# Mutational analysis of a minibinder against sulfur carrier protein ThiS

The target is ThiS from Pseudomonadota, a small sulfur carrier protein of thiamine biosynthesis. The site is a largely hydrophobic surface formed by strands, loops and short helical segments, and it extends to the C-terminal tail.

Target sequence: MRISVTVNGTKREFEAPVNIGGALKVEGYEGMLVAVAVNGHFVPKAQHGVSRLKDGDEVEIVSPMQGG

Starting minibinder, 86 residues: SREEAIAKLAAILVSAVRQKNAAKTDEEFREVVRKSRDSVLAVAKEYGIDLTPYAEGLAGKEEKTGRAQLRVFRAALILILEALSQ

Computed backbone of the complex, before any changes:
């Protein structure tokens, strides 16, 4: 099943189920210092591997060191 | 509460990104840092959070460009958010 998620203001599609960690990997953030907010709520790194995204979620990914 | 502080700090981080995306000049980037840092310090004061370990990063005074200063600021704020969430 495909879900539509807004990442930093741009619509992205993911194959569900997907957690925040999986989305970070697909979007090229694996291994980087990031902050993630979902629908306005900060999600700590410890929760990235268990927090699933839903269709229509708004995700903000903040990475100070873009491009690695 | 700690949760309230985390929410306010995360909102500052997101707002700083939006301001960065609208900024065009070096001085505009530095102004985003100044305003965002003032907001972070106000939240820390309100909730009794000791930001001493992060002071240099929040200031970013040694950075050569405003864009770099804002990058260092955001990294520090992310570390604060993670530390508070432990």
């Amino acid at each position: 099943m495909r879900i539509s998620v807004t990442v930093n203001g741009t619509k992205r599609e993911f194959e569900a189920p997907v957690n925040i960690g999986g989305a970070l990997k697909v979007e090229g953030y694996e291994g980087m210092l990031v902050a993630v907010a979902v629908n306005g709520h900060f999600v700590p790194k410890a929760q990235h591997g268990v927090s699933r995204l839903k269709d229509g979620d708004e995700v903000e990914i903040v990475s100070p060191m873009q491009g690695g | 509460s700690r949760e309230e502080a985390i929410a306010k700090l995360a909102a500052i981080l997101v707002s700083a990104v939006r301001q960065k995306n609208a900024a065009k000049t070096d001085e505009e980037f530095r102004e985003v840092v100044r305003k965002s840092r003032d907001s972070v310090l106000a939240v820390a004061k309100e909730y009794g959070i000791d930001l001493t370990p992060y002071a240099e990063g929040l200031a970013g005074k040694e950075e050569k460009t405003g864009r770099a200063q804002l990058r260092v600021f955001r990294a520090a704020l992310i570390l604060i958010l993670e530390a508070l969430s432990q």

In helix 1 of the starting binder, Ile6 rests on target Phe42, while Leu13 and Val17 meet target Val62. Binder helix 4 runs from target Pro64 and Met65, across Leu33, Val34 and Ala35, to Phe42, Pro44 and Lys45.

All structures and binding effects here are model predictions, and experiments might show otherwise. Each variant is made from, and compared with, the best design so far, called the reference.

## A10V

The A10V variant is predicted to bind more tightly than the starting design. In helix 1, binder Ala10 only grazes target Phe42, whereas valine packs against the ring, so its extra methyl groups probably fill a gap. A hydrogen bond to the backbone of target Pro64 also passes from binder Arg71 to Arg74. This variant becomes the reference.

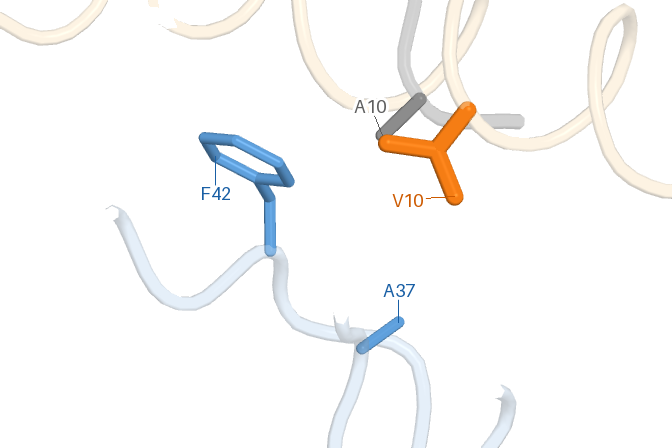
A10V beside target Ala37 and Phe42, with the old side chain in gray, the new one in orange and target residues in blue. Throughout, dashed lines are the polar contacts of just the one model drawn; the text counts only contacts that most of the models share.

## S85M

With S85M, binding is expected to fall far below that of the reference. Binder Ser85, at the end of helix 4, lies against target Phe42 and Pro44. The methionine variant cannot be placed reliably on the target, so its contacts are unknown, but a long side chain may not fit where serine does. Ser85 is retained.

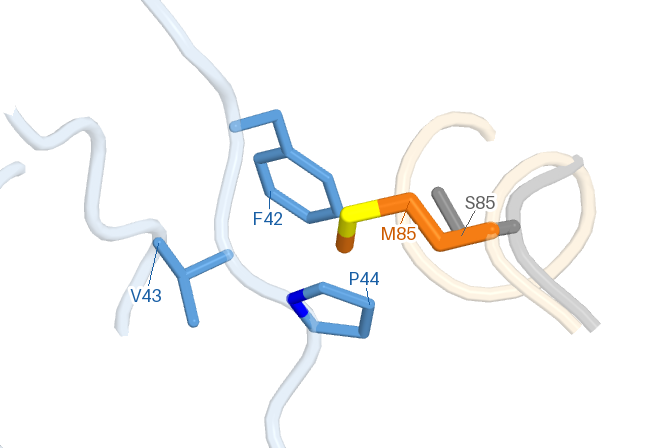
S85M laid onto the earlier design's pose, with target Phe42, Val43 and Pro44.

## E82T

The affinity of the E82T variant is estimated to be much lower than that of the reference. In helix 4, binder Glu82 lies along target Phe42, Pro44 and Lys45 and hydrogen bonds to the Lys45 backbone. No dependable binding mode emerges with threonine, which is plausibly too short to reach that backbone and is also less favorable in a helix. Glu82 stays.

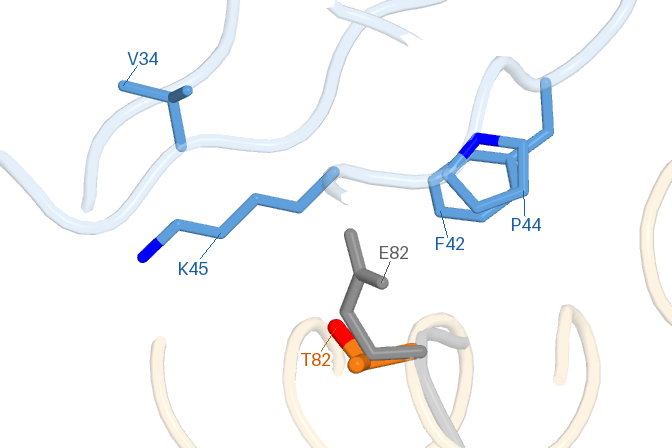
E82T laid onto the earlier design's pose, with target Val34, Phe42, Pro44 and Lys45.

## V10L and L81R

When V10L and L81R are introduced, predicted binding is greatly weakened. Binder Val10 and Leu81 both contact target Phe42, from helices 1 and 4 respectively, and the variant has no well-defined placement. Leucine may crowd the ring, or arginine may bring charge into a nonpolar contact, but the effects cannot be separated. Neither mutation is kept.

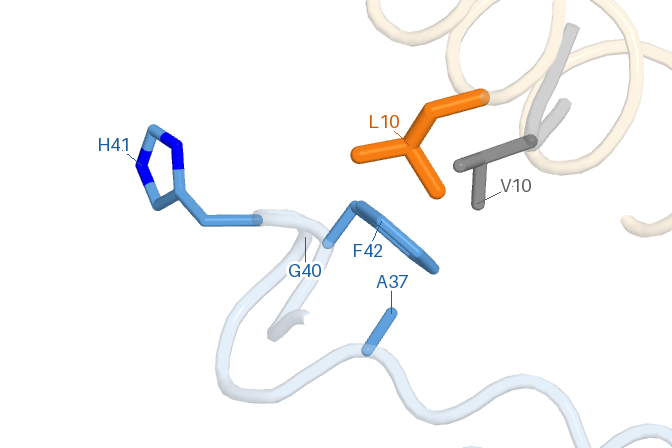
V10L with target Ala37, Gly40, His41 and Phe42.

## L13A and G60A

The variant carrying L13A and G60A is predicted to bind less tightly than the reference. Binder position 13, in helix 1, still touches target Val62 as alanine, while loop position 60 has no persistent target contact before or after. Binder Ile78 gains a contact with target Ser63. Thinner hydrophobic cover over Val62 is a plausible cause, although a change in the loop could contribute. Both mutations are dropped.

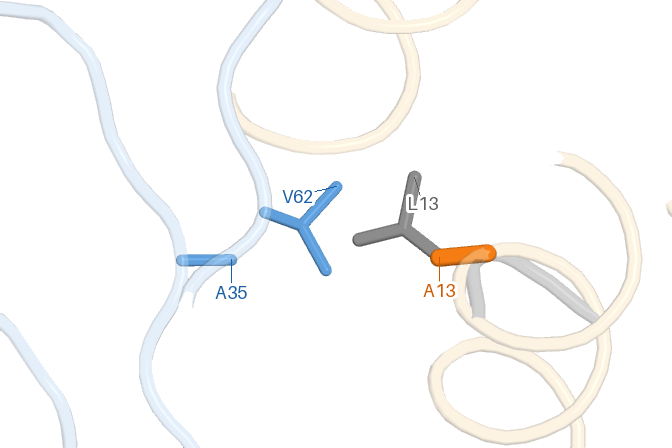
L13A with target Ala35 and Val62.

## R67E and A75Q

Once R67E and A75Q are made in helix 4, binding is expected to decrease. Binder Arg67 hydrogen bonds to the backbone of target Gly67, whereas glutamate makes no lasting contact. Binder Gln75 keeps alanine's contact with target Pro64 and also reaches Leu33, but binder Arg74 loses its hydrogen bond to the target Ser63 backbone. The lost bonds may outweigh the added packing, and the reference is unchanged.

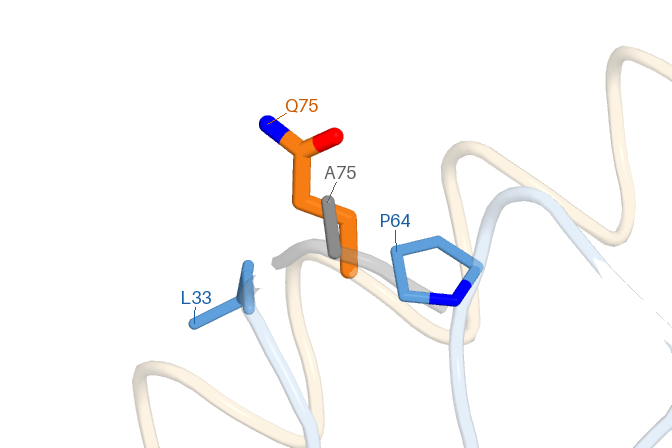
A75Q with target Leu33 and Pro64.

## V14I

The affinity of the V14I variant is estimated to be higher than that of the reference. Binder position 14, in helix 1, packs against target Glu60 with either side chain, so the contacts alone do not explain the gain. Isoleucine offers a little more nonpolar surface and generally suits a helix better than valine, and either property could help. V14I joins A10V in the reference.

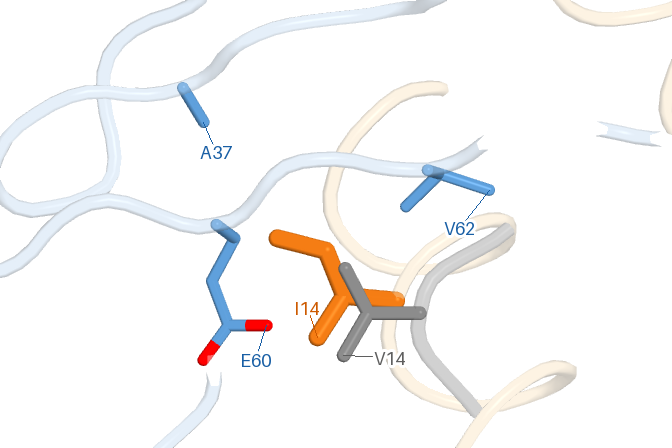
V14I with target Ala37, Glu60 and Val62.

## R74F and S85E

Introducing R74F and S85E into helix 4 sharply weakens modelled binding. Binder Arg74 contacts target Pro64 and hydrogen bonds to the Ser63 and Pro64 backbones, while phenylalanine instead lies against target Val62, Gln66 and Gly67. Binder Glu85 touches target Phe42 as well as serine's partner Pro44, and binder Glu82 loses its own Pro44 contact.

New packing of binder Leu70 and Arg71 against target Gly67, and of binder Ile78 against target Ser63, does not compensate. Either the rigid ring at 74 or the larger, charged residue at 85 may unsettle the helix. Neither is carried forward.

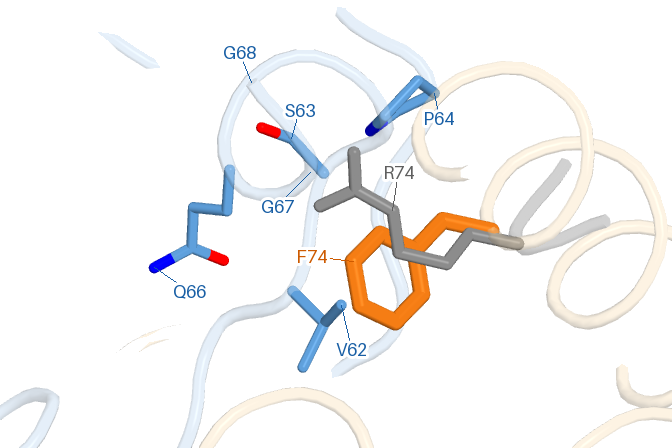
R74F with target Val62, Ser63, Pro64, Gln66, Gly67 and Gly68.

## I78L

The I78L variant is predicted to bind far less tightly than the reference. Binder Ile78, in the middle of helix 4, sits among target Leu33, Val34, Ala35 and Pro64. With leucine the binder docks differently, and the side chain meets target Ala37 and Phe42. Because the two residues are equal in size, this patch appears to select for shape as well as hydrophobicity. Ile78 is retained.

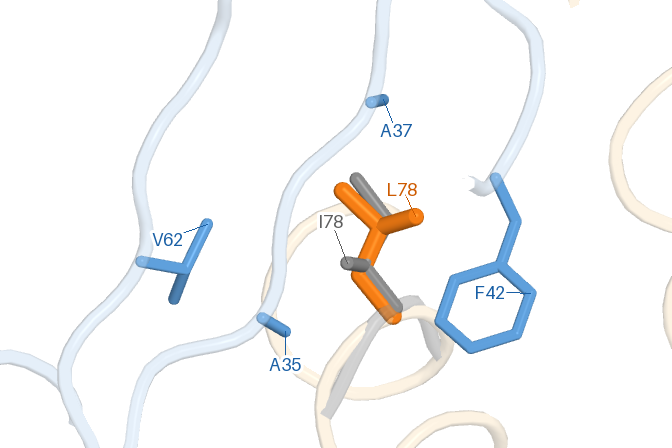
I78L with the old binder laid onto the new pose, showing target Ala35, Ala37, Phe42 and Val62.

## R67E and E82D

With R67E and E82D together, binding is expected to drop steeply. Binder Arg67 only brushes target Gly68 in this reference, and glutamate there has no stable partner. Binder Asp82 keeps the hydrogen bond to the target Lys45 backbone but gives up glutamate's packing against Phe42, Pro44 and Lys45. That loss is the more evident explanation, though this pair does not isolate it. The reference stands.

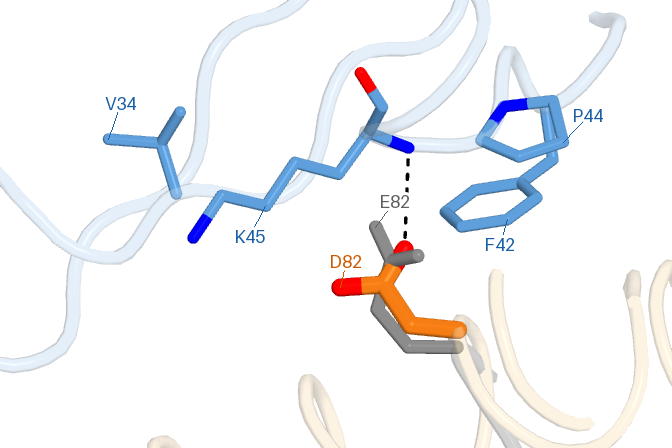
E82D, from the double variant, with target Val34, Phe42, Pro44 and Lys45.

## F29L and R74V

The affinity of the variant combining F29L and R74V is estimated to exceed that of the reference. Binder position 29, in helix 2, makes no consistent target contact as either residue. Binder Val74 still packs against target Pro64 but lacks arginine's hydrogen bonds to the Ser63 and Pro64 backbones, and binder Leu70 now reaches target Gly67.

Those bonds are thus dispensable in this combination. A compact valine may let the target's tail settle against helix 4, though Leu29 could act through the binder's own fold. Both mutations enter the reference.

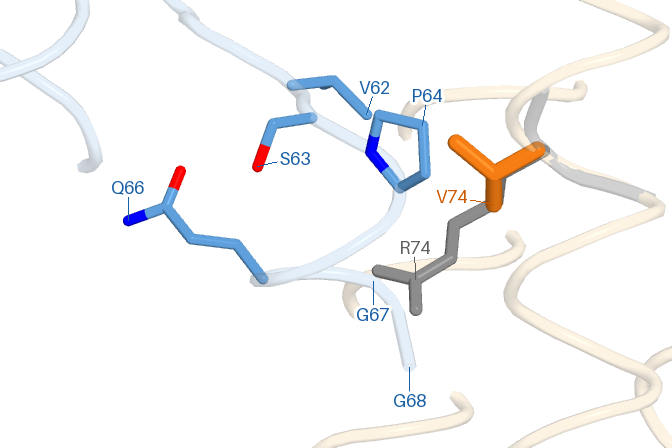
R74V with target Val62, Ser63, Pro64, Gln66, Gly67 and Gly68.

## E82D

When E82D is introduced alone, computed binding is greatly weakened. Binder Asp82 only skims target Val34, Phe42 and Lys45, without glutamate's close packing or its bond to the Lys45 backbone. Binder Leu79 gains a contact with target Leu33, but binder Arg18 loses a salt bridge to target Glu60, and binder Arg67 loses a hydrogen bond to the target Gly68 backbone. Since the charge is conserved, glutamate's extra methylene seems to be what matters. Glu82 is kept.

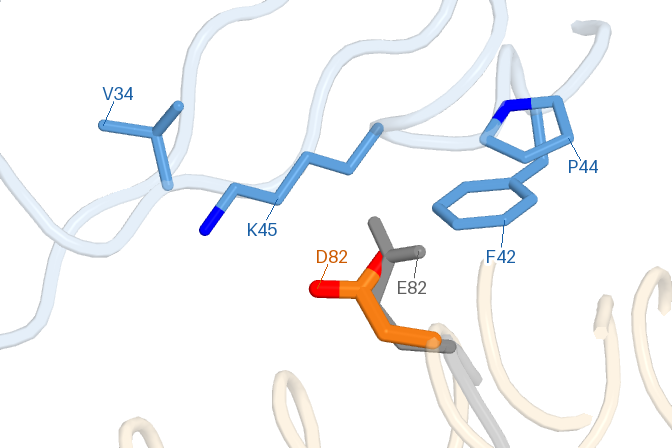
E82D with target Val34, Phe42, Pro44 and Lys45.

## R67L and L81N

The variant with R67L and L81N is predicted to bind much less tightly than the reference. Leucine cannot reproduce the hydrogen bond from binder Arg67 to the target Gly68 backbone, and asparagine puts a polar amide where binder Leu81 meets target Phe42. No reliable complex is obtained, so the cause is uncertain. Like the L81R pair, this suggests that position 81 should stay nonpolar, although neither variant tests it alone. Both mutations are discarded.

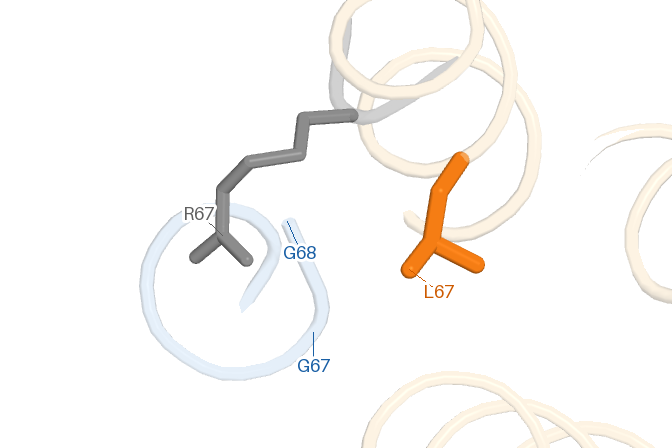
R67L laid onto the earlier design's pose, with target Gly67 and Gly68.

## I14R and E82W

Once I14R and E82W are made, binding is expected to decrease greatly. The binder adopts another pose, in which position 14 leaves target Glu60 to pack against and hydrogen bond with target His41. Binder Trp82 covers target Leu33, Ala35, Phe42 and Pro64, without the bond to Lys45. The bulky indole seems to claim much of the patch normally held by binder Ile78, though arginine may also drive the shift. The reference is unchanged.

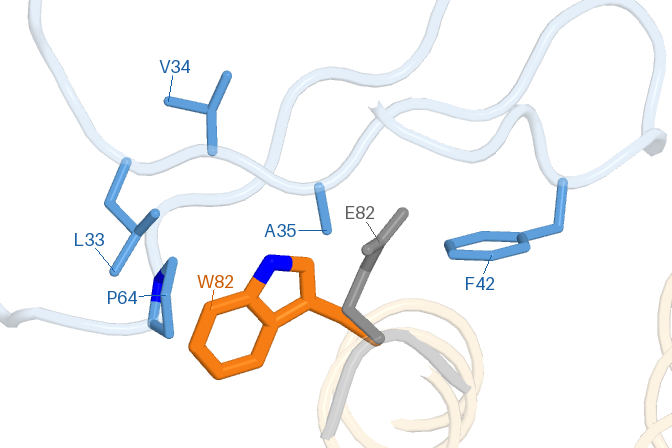
E82W with the old binder laid onto the new pose, showing target Leu33, Val34, Ala35, Phe42 and Pro64.

## L70K and I78D

The affinity of the L70K and I78D variant is estimated to be far below that of the reference. In helix 4, binder Lys70 trades leucine's packing against target Gly67 for a backbone hydrogen bond. Binder Asp78 keeps target Ala35 but loses Leu33, Val34 and Pro64, and both it and binder Glu82 form salt bridges with target Lys45.

Target Phe42 gains binder Ser85 as a partner but loses Ile6, and binder Lys20 releases target Gln66 and Gly67. The new ion pairs probably cannot repay the cost of placing a carboxylate on a hydrophobic patch. Neither mutation is kept.

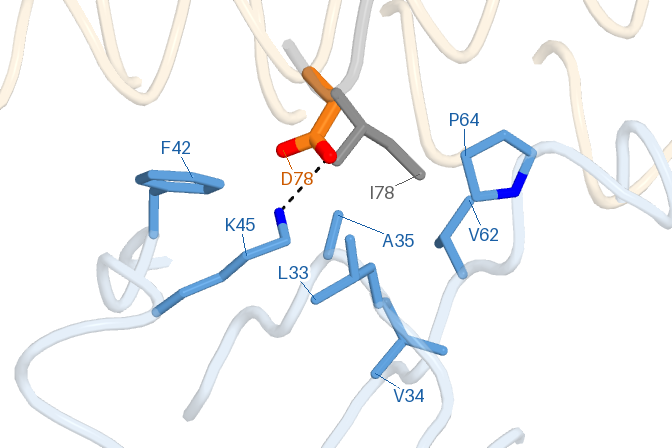
I78D with target Leu33, Val34, Ala35, Phe42, Lys45, Val62 and Pro64.

## I78Y

When I78Y is introduced, predicted binding is severely weakened. Binder Tyr78 retains target Leu33, Val34 and Ala35 but loses Pro64. Along the target's tail, binder Lys20 no longer holds Gln66 and Gly67, and binder Arg67 loses its bond to Gly68. The ring may be too large for the space that isoleucine fills, displacing the tail. Ile78 stays.

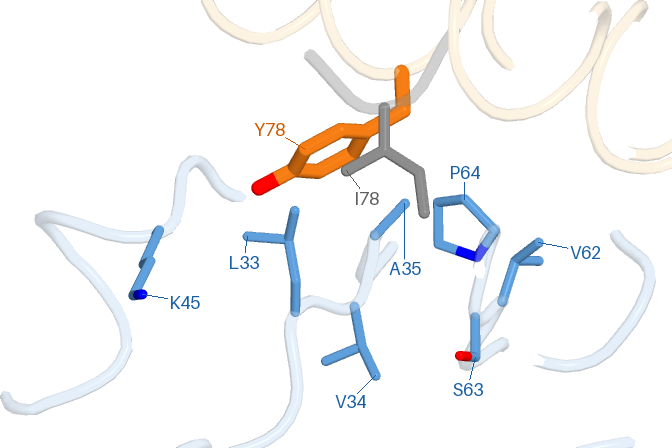
I78Y with target Leu33, Val34, Ala35, Lys45, Val62, Ser63 and Pro64.

## L70D and V74H

The variant bearing L70D and V74H is predicted to bind less tightly than the reference. Binder Asp70 lacks leucine's contact with target Gly67, and binder His74 only grazes target Val62 and Pro64, whereas valine packs against the proline. Binder Arg67 and Arg71 both let go of target Gly68, while binder Ser85 gains target Phe42. The more polar pair seems to support the tail less well, with each mutation's share unresolved. Neither is adopted.

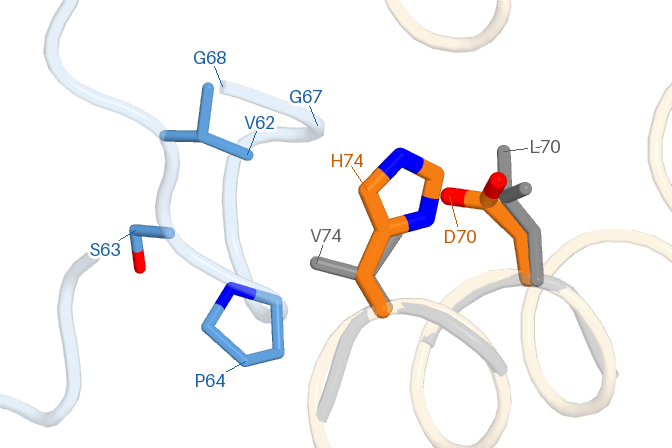
V74H and L70D with target Val62, Ser63, Pro64, Gly67 and Gly68.

## Final design: A10V, V14I, F29L and R74V

The best design carries A10V, V14I, F29L and R74V. It is predicted to bind far more tightly than the starting design, and its interface is modelled with confidence.

Final sequence: SREEAIAKLVAILISAVRQKNAAKTDEELREVVRKSRDSVLAVAKEYGIDLTPYAEGLAGKEEKTGRAQLRVFVAALILILEALSQ

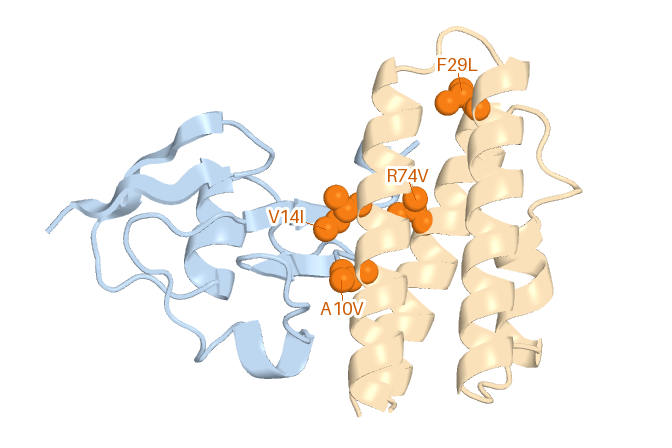
The final complex, with the target in pale blue, the binder in pale orange and side chains that differ from the start as orange spheres.

## What the predictions favor for ThiS

The predictions favor closely fitted aliphatic side chains on binder helices 1 and 4, with positions 78 and 82 especially demanding. Isoleucine at 78 suits the patch of target Leu33, Val34, Ala35 and Pro64. Glutamate at 82 has the length both to pack along target Phe42 and Pro44 and to bond with the Lys45 backbone.

Around target Phe42, the favored binder residues are Val10, Leu81 and a small Ser85, alongside the unvaried Ile6. Binder Leu13 and Val17 cover target Val62, while binder Ile14 and Arg18 engage target Glu60. Binder Val74, tested only together with Leu29, joins Ala75 against target Pro64, and binder Lys20, Arg67, Leu70 and Arg71 hold the target's tail.

The predictions argue most directly against reshaping or enlarging binder position 78, shortening 82 and placing a long side chain at 85. Paired mutations also caution against polar residues at 70, 78 and 81, rings at 74 and 82, trimming Leu13 and replacing Arg67. New hydrogen bonds or salt bridges are not favored when they come at the expense of the central hydrophobic fit.